Q: Which surface of the target does the binder cover?

A: The target is a cupredoxin domain-containing protein from an Actinomycetes bacterium, possibly just one domain of it. The binder, an antibody Fv, covers a patch made of helical segments, neighbouring loops and a little strand, where charged side chains lie beside nonpolar ones. All structures and outcomes here are computed, and no experiment backs them.

Q: These are the starting sequences, with HC for the binder's heavy chain and LC for its light chain.

Target: MRLLGYVACCLALGVASSACSASSGKTAGNIVAMTTARRYEPATVTIKKGGTVTFSNDSEEPHSVTAYEGRIPADTRYFSTGDFSTEEQARDNVAETLVQNGDTFEITLTKPGVYEYFCIPHESQGMKGEIVVES

Binder: VH: EVQLVESGGGLVQPGGSLRLSCEASEILSEYTPMNWVRQAPGKGLEWVSIIATPKSIYYADSVKGRFTISRDNSKNTMYLQMNSLRAEDTAVYYCARSHSYNYIDFWGQGTLVTVSS VL: QSVLTQPPSVSAAPGQKVTISCSGSSSSVEGAAISWYQQLPGTAPKLLIYDNNKRPSGIPDRFSGSKSGTSATLGITGLQTGDEADYYCGTTDLSLIQTVFGGGTKLTVL

Structure prediction before any mutation:
């Protein structure tokens, strides 16, 4: 059982439970939640070269993970949910980019730099994030 | 404040064609989603089509293959080309701007299309 | 007609409270953001509530929205005769990239 980053906060006197907010649990820095608040949490994740980031849709709404084509390191493979080769293709096929409730998307990145990405349906509401790959 | 003004409605026979226009009072980017929504007399609202990008275009099943949405950004104008019109296409047609794919934030006042022999 | 179901009509006296329901499914309500539109007689619709419970600028706080499970609710308090209108819920089905509206509810203020 892998409940990384879960924090239980209980008072000794009244309640024998982990009923404190479950939202305080931190998983390893390689997990990004796509939330009901239309956010990536954390919005910035830092990994070593060759690390893998797992995006998990924790919300009832579908979300995408779509790279900004001009805002990833040069000579790297473009990434999107739905496995499109360009930002234009992803935006033109939004239905095929959607990660449903409870589903995940993984990306492994080797080249150092900053990889900016967004959720197509929720971009205008500020649903954006970044992955920092250490040199 | 955005104002949307539809034009091009009128009386047309079944099987005919009509082109609606929607002119916006402010410049709309090619990433500003624009919709057509219609309302038959005495009935509710029915979404017809969206153009969200030049290539991200979707239609209601009831109009697929007959209607074509387009946009001319140099004229700040959206169009709906309606072909093979039927009596059930009779409605007030609203031009509508949406905030992404989520909700409609501005509506025009509508233009009436009547399909009758 | 619609994947979103509203009562065809509701009525209440001036000063009273009324609620209007919008029922659907996990994809049309639970997993979606619900908007509400007011259509006064002879006019175009106007945005009243977005993202389930948010009011655009200029909408008084006596209008409210909520969502629970597969049902969304528009609440109107302090009813005025000028609130007499048709009210529509709406959402975007992101699996199909189609916007859907409820059938509409006629509010009569008696």
């Amino acid at each position: 059982m892998r409940l990384l980053g879960y924090v239980a906060c209980c008072l000794a006197l009244g309640v024998a439970s982990s009923a404190c907010s479950a939202s305080s649990g931190k998983t390893a820095g390689n997990i990004v939640a796509m939330t009901t608040a239309r956010r990536y949490e954390p919005a910035t994740v830092t990994i070593k070269k060759g690390g893998t980031v797992t995006f998990s849709n924790d919300s009832e709404e579908p979300h995408s993970v779509t790279a900004y084509e001009g805002r990833i390191p040069a000579d790297t493979r473009y990434f999107s949910t739905g496995d499109f080769s360009t930002e234009e293709q992803a935006r033109d096929n939004v239905a095929e980019t959607l990660v449903q409730n409870g589903d995940t998307f993984e990306i492994t990145l080797t080249k150092p730099g900053v990889y900016e990405y967004f959720c197509i349906p929720h971009e205008s509401q500020g649903m954006k994030g970044e992955i920092v790959v250490e040199s | 404040e955005v104002q949307l003004v539809e034009s091009g409605g009128g009386l047309v026979q079944p099987g005919g064609s009509l082109r609606l226009s929607c002119e916006a009072s402010e410049i709309l980017s090619e990433y500003t989603p624009m919709n057509w929504v219609r309302q038959a007399p005495g009935k509710g609202l029915e979404w017809v089509s969206i153009i969200a990008t030049p290539k991200s275009i979707y239609y209601a099943d009831s109009v697929k293959g007959r209607f074509t949405i387009s946009r001319d950004n140099s004229k700040n104008t959206m169009y709906l080309q309606m072909n093979s019109l039927r009596a059930e296409d009779t409605a007030v047609y609203y031009c509508a701007r949406s905030h992404s794919y989520n909700y409609i934030d501005f509506w025009g006042q509508g233009t009436l299309v009547t399909v009758s022999s | 007609q619609s994947v979103l179901t509203q009562p065809p009509s509701v009525s209440a006296a001036p000063g009273q409270k009324v609620t209007i329901s919008c029922s659907g499914s996990s994809s049309s309500v639970e997993g979606a953001a619900i908007s509400w539109y007011q259509q006064l007689p002879g006019t175009a619709p106007k945005l009243l509530i977005y993202d389930n419970n948010k009011r655009p600028s200029g909408i008084p706080d006596r209008f409210s929205g909520s969502k629970s499970g597969t049902s969304a609710t528009l609440g109107i308090t302090g009813l005025q005769t000028g609130d007499e209108a048709d009210y529509y819920c709406g959402t975007t089905d992101l699996s199909l990239i189609q916007t859907v509206f409820g059938g509409g509810t006629k509010l009569t203020v008696l």

How do they meet?

A: Residues are numbered sequentially along each chain, not by an antibody scheme. In CDR-H2, HC Thr53 hydrogen-bonds to target Asp92, while HC Lys55 lies against Asp92 and forms a salt bridge with Glu88. In CDR-H3, HC His99, Ser100 and Asn102 hydrogen-bond to target Ser124, the Pro121 backbone and Gln125, respectively, and HC Tyr101 rests on target Val94. LC Asp51 pairs with target Arg38, LC Leu94 covers target Pro62 and Pro121, and LC Ile97 meets target Val94 and Ala95.

Q: What does LC D51Y do to the starting design?

A: It is predicted to be harmful. LC Asp51, in CDR-L2, offers a negative charge to Arg38 on a target strand. Tyrosine removes that charge and adds a bulky ring, and the mutant has no reliable docked pose. Losing the salt bridge is a plausible cause, though crowding could contribute. The starting design remains the running best.

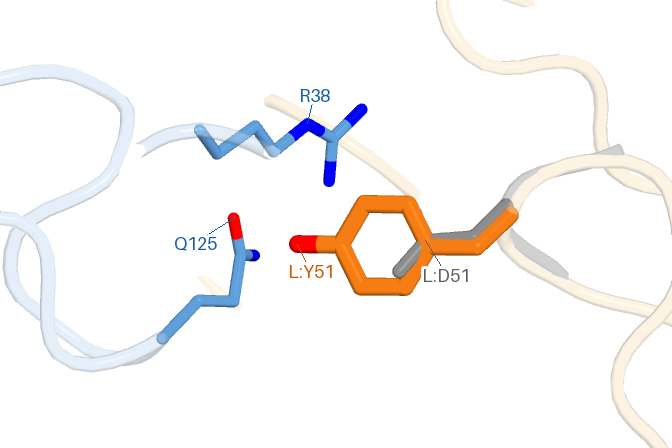
LC D51Y is laid onto the earlier design's pose near target Arg38 and Gln125, with the old side chain gray, the new one orange and target residues blue. Here and below, any dashes link polar atoms that lie close in one sampled model; some don't hold up in repeat predictions, and the text doesn't count them.

Q: How does LC A33L fare?

A: The prediction is that it is harmful. LC Ala33, in CDR-L1, only grazes target Arg38 and Glu61, and with leucine the complex cannot be placed with confidence. A light contact need not mean spare room: a larger nonpolar group may fit poorly beside these charged residues. Alanine stays.

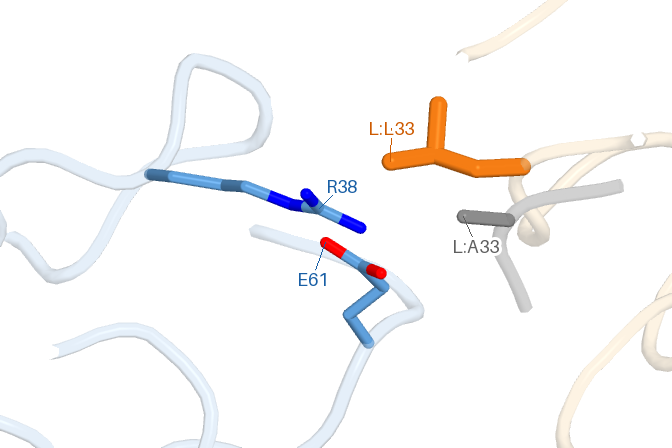
LC A33L is shown with target Arg38 and Glu61.

Q: What about the double mutant HC H99Y/N102V, in CDR-H3?

A: Together, these mutations are predicted to be helpful. HC His99 lies against target Ser124 and hydrogen-bonds to it. Tyrosine bonds to the Ser124 backbone and extends its packing to Gln125. HC Val102 gives up the asparagine's hydrogen bond to Gln125 and only brushes target Arg38, Pro121, His122 and Gln125. Meanwhile, HC Ser100 gains a hydrogen bond to target Ser124.

The loop may sit better against this helical stretch, but neither mutation appears alone, so the credit cannot be divided. The pair enters the running best.

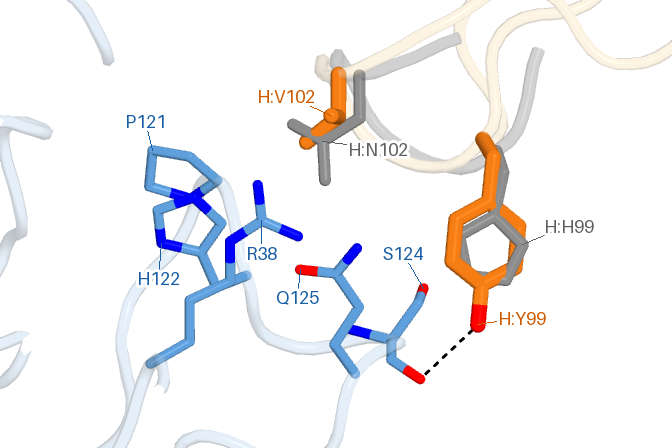
HC H99Y/N102V is shown with target Arg38, Pro121, His122, Ser124 and Gln125.

Q: What happens when LC E30R is added to that?

A: It is predicted to be harmless, with no clear gain. LC Glu30, in CDR-L1, makes only glancing contact with Glu60 in a target loop, whereas arginine settles against it. A positive side chain should suit an acidic neighbour, but no salt bridge appears, and the closer contact makes little difference here. The running best keeps glutamate.

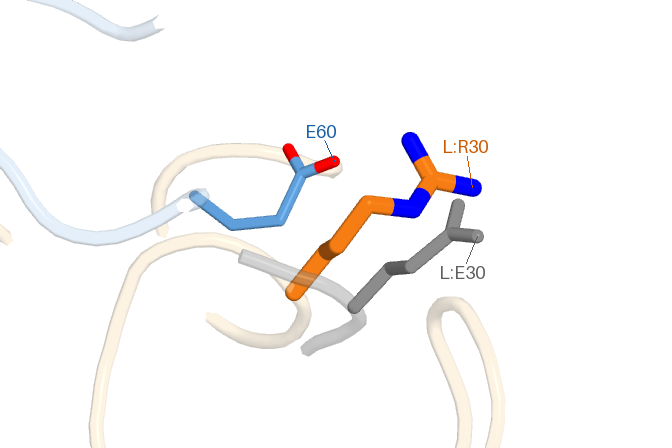
LC E30R is shown with target Glu60.

Q: And LC E30N, at the same position?

A: This one comes out as harmless in the prediction. Asparagine is shorter and uncharged, and it skims target Glu60 just as glutamate does. Removing the negative charge brings no evident benefit in this design, so the mutation is not kept.

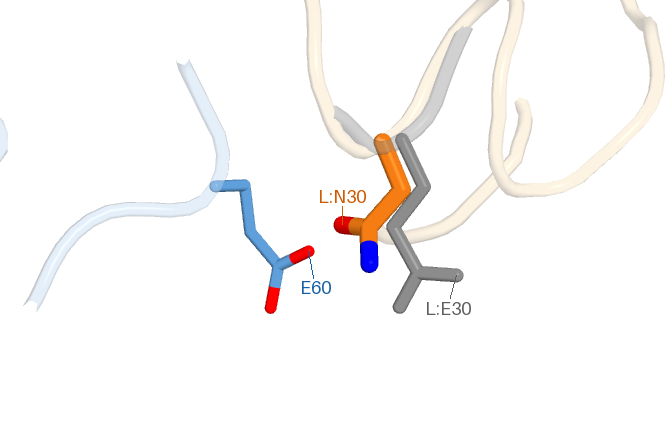
LC E30N is shown with target Glu60.

Q: What is the outcome for HC S100N?

A: It is predicted to be very harmful. HC Ser100 hydrogen-bonds to target Ser124 from CDR-H3, and the asparagine mutant has no dependable pose. Asparagine can make hydrogen bonds too, so polarity alone seems insufficient. The site probably needs the small size and short reach of serine, which is retained.

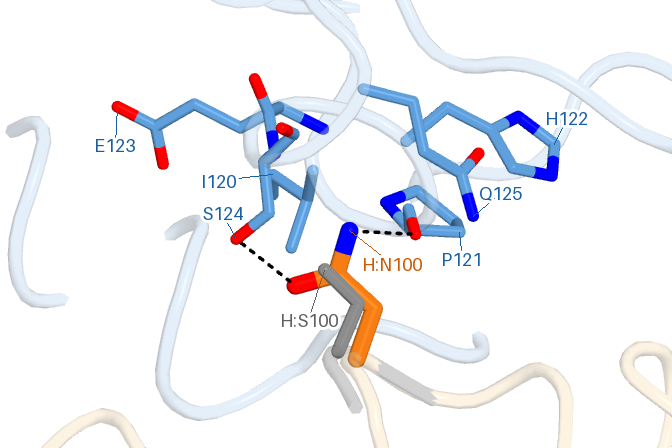
HC S100N is shown with the target stretch from Ile120 to Gln125.

Q: Where does HC Y58T lead?

A: To a change predicted to be helpful. HC Tyr58, in CDR-H2, only skirts target Asp92, Asn93, Val94 and Ala95, and threonine makes no lasting target contact at all. The gains appear elsewhere: HC Thr53 now packs against target Arg91, and HC Tyr101 against target Ile120. Removing a large, poorly engaged ring may let the neighbouring loops settle closer. This mutant becomes the running best.

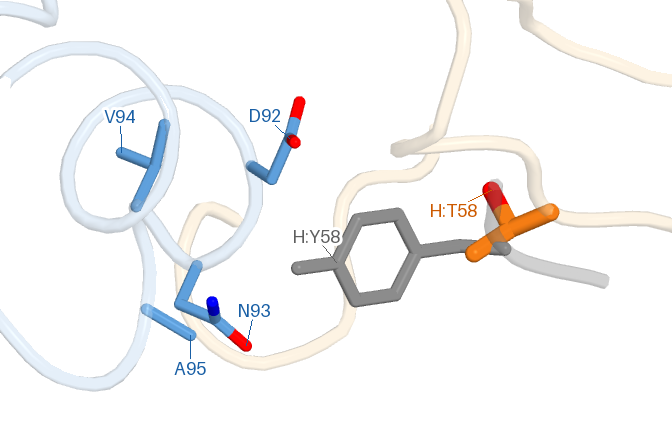
HC Y58T is shown with target Asp92, Asn93, Val94 and Ala95.

Q: How does LC I97H compare with it?

A: The mutation is predicted to be strongly harmful. LC Ile97, in CDR-L3, rests on target Val94, a match of two branched hydrocarbon side chains. With histidine, no convincing pose emerges. Its flat, polar ring is probably a poor partner for that nonpolar spot, and isoleucine stays.

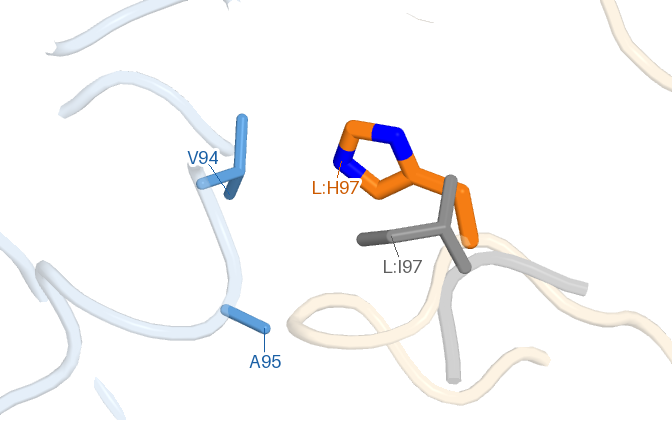
LC I97H is laid onto the earlier design's pose near target Val94 and Ala95.

Q: HC K55R swaps one positive side chain for another. What follows?

A: The prediction marks it as helpful. In the running best, HC Lys55 lies against target Asp92 but no longer has its initial salt bridge to Glu88. Arginine packs against both acids and forms salt bridges with both. Its long reach and broad guanidinium group probably let it span the two helical residues, which seems to outweigh losing the packing between HC Thr53 and target Arg91. The mutation is carried forward.

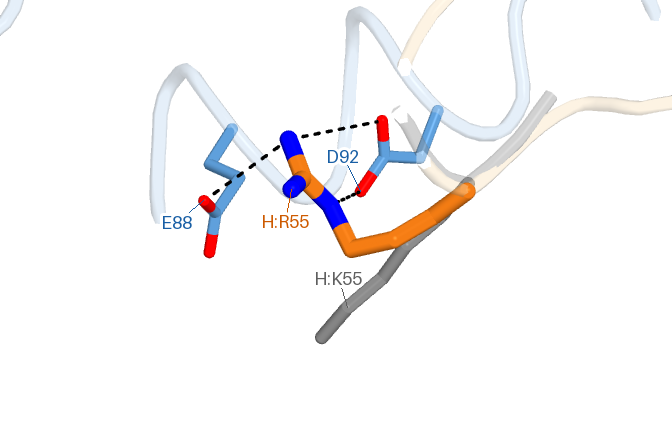
HC K55R is shown with target Glu88 and Asp92.

Q: What does HC S100L do?

A: It is predicted to be severely harmful. HC Ser100 now hydrogen-bonds to target Ser124 in two ways, one through the target backbone. Leucine has no hydroxyl, and the mutant yields no trustworthy pose. Both polar asparagine and nonpolar leucine do badly here, which suggests a tight site fitted to serine. The running best is unchanged.

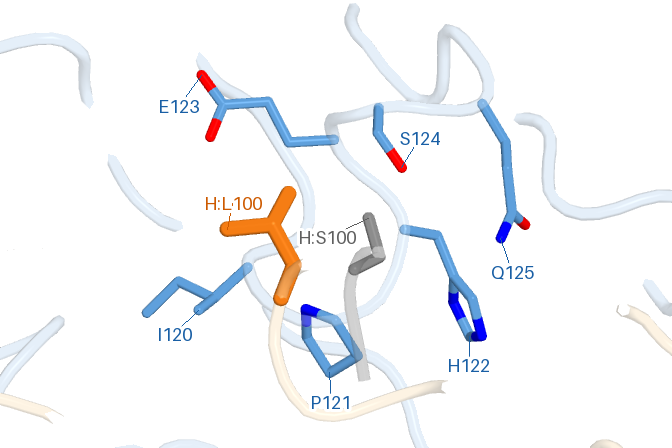
HC S100L is shown with the target stretch from Ile120 to Gln125.

Q: And LC D51T?

A: A very harmful result is predicted. Threonine cannot reproduce the salt bridge from LC Asp51 to target Arg38, and the docking becomes uncertain. Since threonine is close to aspartate in size, bulk alone is unlikely to explain the sensitivity of this position. What the threonine and tyrosine mutants share is the missing negative charge. Aspartate is kept.

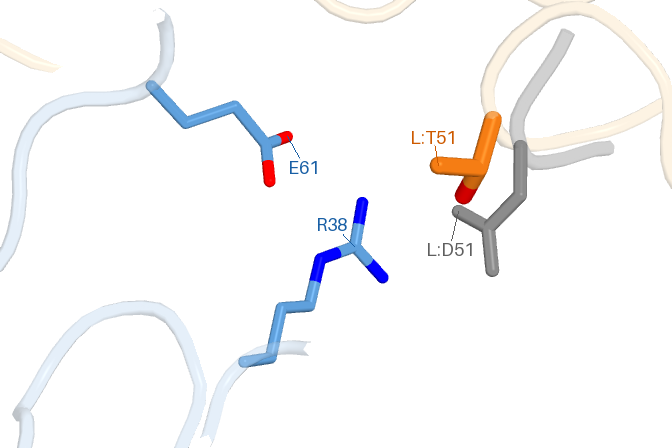
LC D51T is laid onto the earlier design's pose near target Arg38 and Glu61.

Q: What comes of LC A32Y?

A: It is predicted to be harmless, leaving the design about level. LC Ala32, in CDR-L1, just reaches target Glu61, while tyrosine lies against target Pro62. Aromatic rings often pack well on proline, and there seems to be room for one, but the contacts do not explain why it brings no gain. It is not adopted.

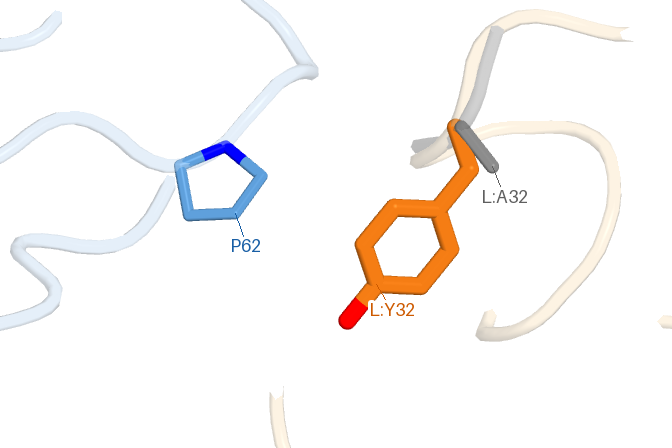
LC A32Y is shown with target Pro62.

Q: What about LC E30R on the present running best, which includes HC K55R/Y58T?

A: This time it is predicted to be helpful. LC Glu30 now sits close to target Glu60, putting like charges together. Arginine removes that pairing and packs against Glu60, again without a salt bridge. The earlier design shows only a faint contact between the two glutamates, so there may now be more repulsion to relieve. With the same mutation neutral before, the benefit appears to depend on context. It joins the running best.

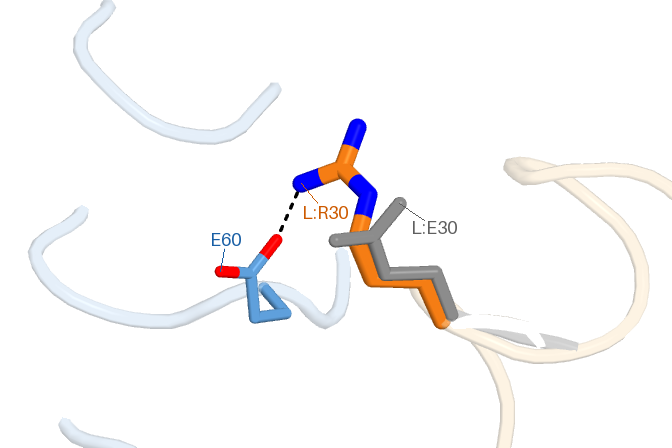
LC E30R is shown with target Glu60.

Q: How does LC V29I turn out?

A: Harmless, according to the prediction, and no better than the running best. Neither valine nor isoleucine at this CDR-L1 position keeps contact with the target, so the extra carbon probably has little bearing on the interface. Valine stays.

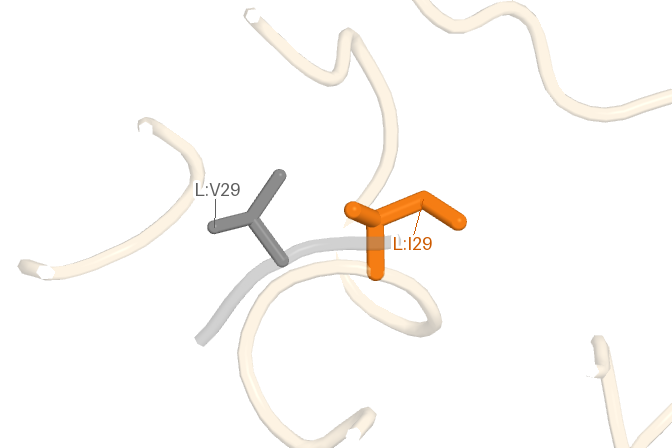
LC V29I is shown with no target residue near enough to draw.

Q: Which design is best overall?

A: The one carrying HC K55R/Y58T/H99Y/N102V and LC E30R. It is predicted to be far better than the start, with a confidently modelled interface.

Final binder: VH: EVQLVESGGGLVQPGGSLRLSCEASEILSEYTPMNWVRQAPGKGLEWVSIIATPRSITYADSVKGRFTISRDNSKNTMYLQMNSLRAEDTAVYYCARSYSYVYIDFWGQGTLVTVSS VL: QSVLTQPPSVSAAPGQKVTISCSGSSSSVRGAAISWYQQLPGTAPKLLIYDNNKRPSGIPDRFSGSKSGTSATLGITGLQTGDEADYYCGTTDLSLIQTVFGGGTKLTVL

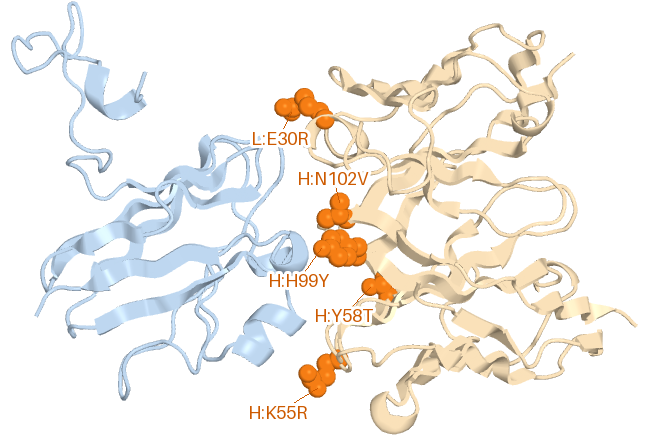
The whole final complex is shown with the target pale blue, the binder pale orange and the side chains that differ from the start as orange spheres.

Q: What does this target want from a binder?

A: The predictions favor complementary charges: aspartate at LC 51 for target Arg38, and arginine at HC 55 for target Glu88 and Asp92, with HC Thr53 also bonding to Asp92. Arginine at LC 30, beside target Glu60, helps in some contexts. Around target Ser124 and Gln125, they favor a small serine at HC 100, with HC Tyr99 and Val102 supported as a pair. Target Val94, Ile120 and Pro121 take nonpolar packing from HC Tyr101, LC Ile97 and LC Leu94, although only Ile97 among these is probed by mutation.

They disfavor removing the charge at LC 51, enlarging HC Ser100, and placing leucine at LC 33 or histidine at LC 97. At HC 58, they prefer a small threonine to an aromatic ring that hardly engages the target.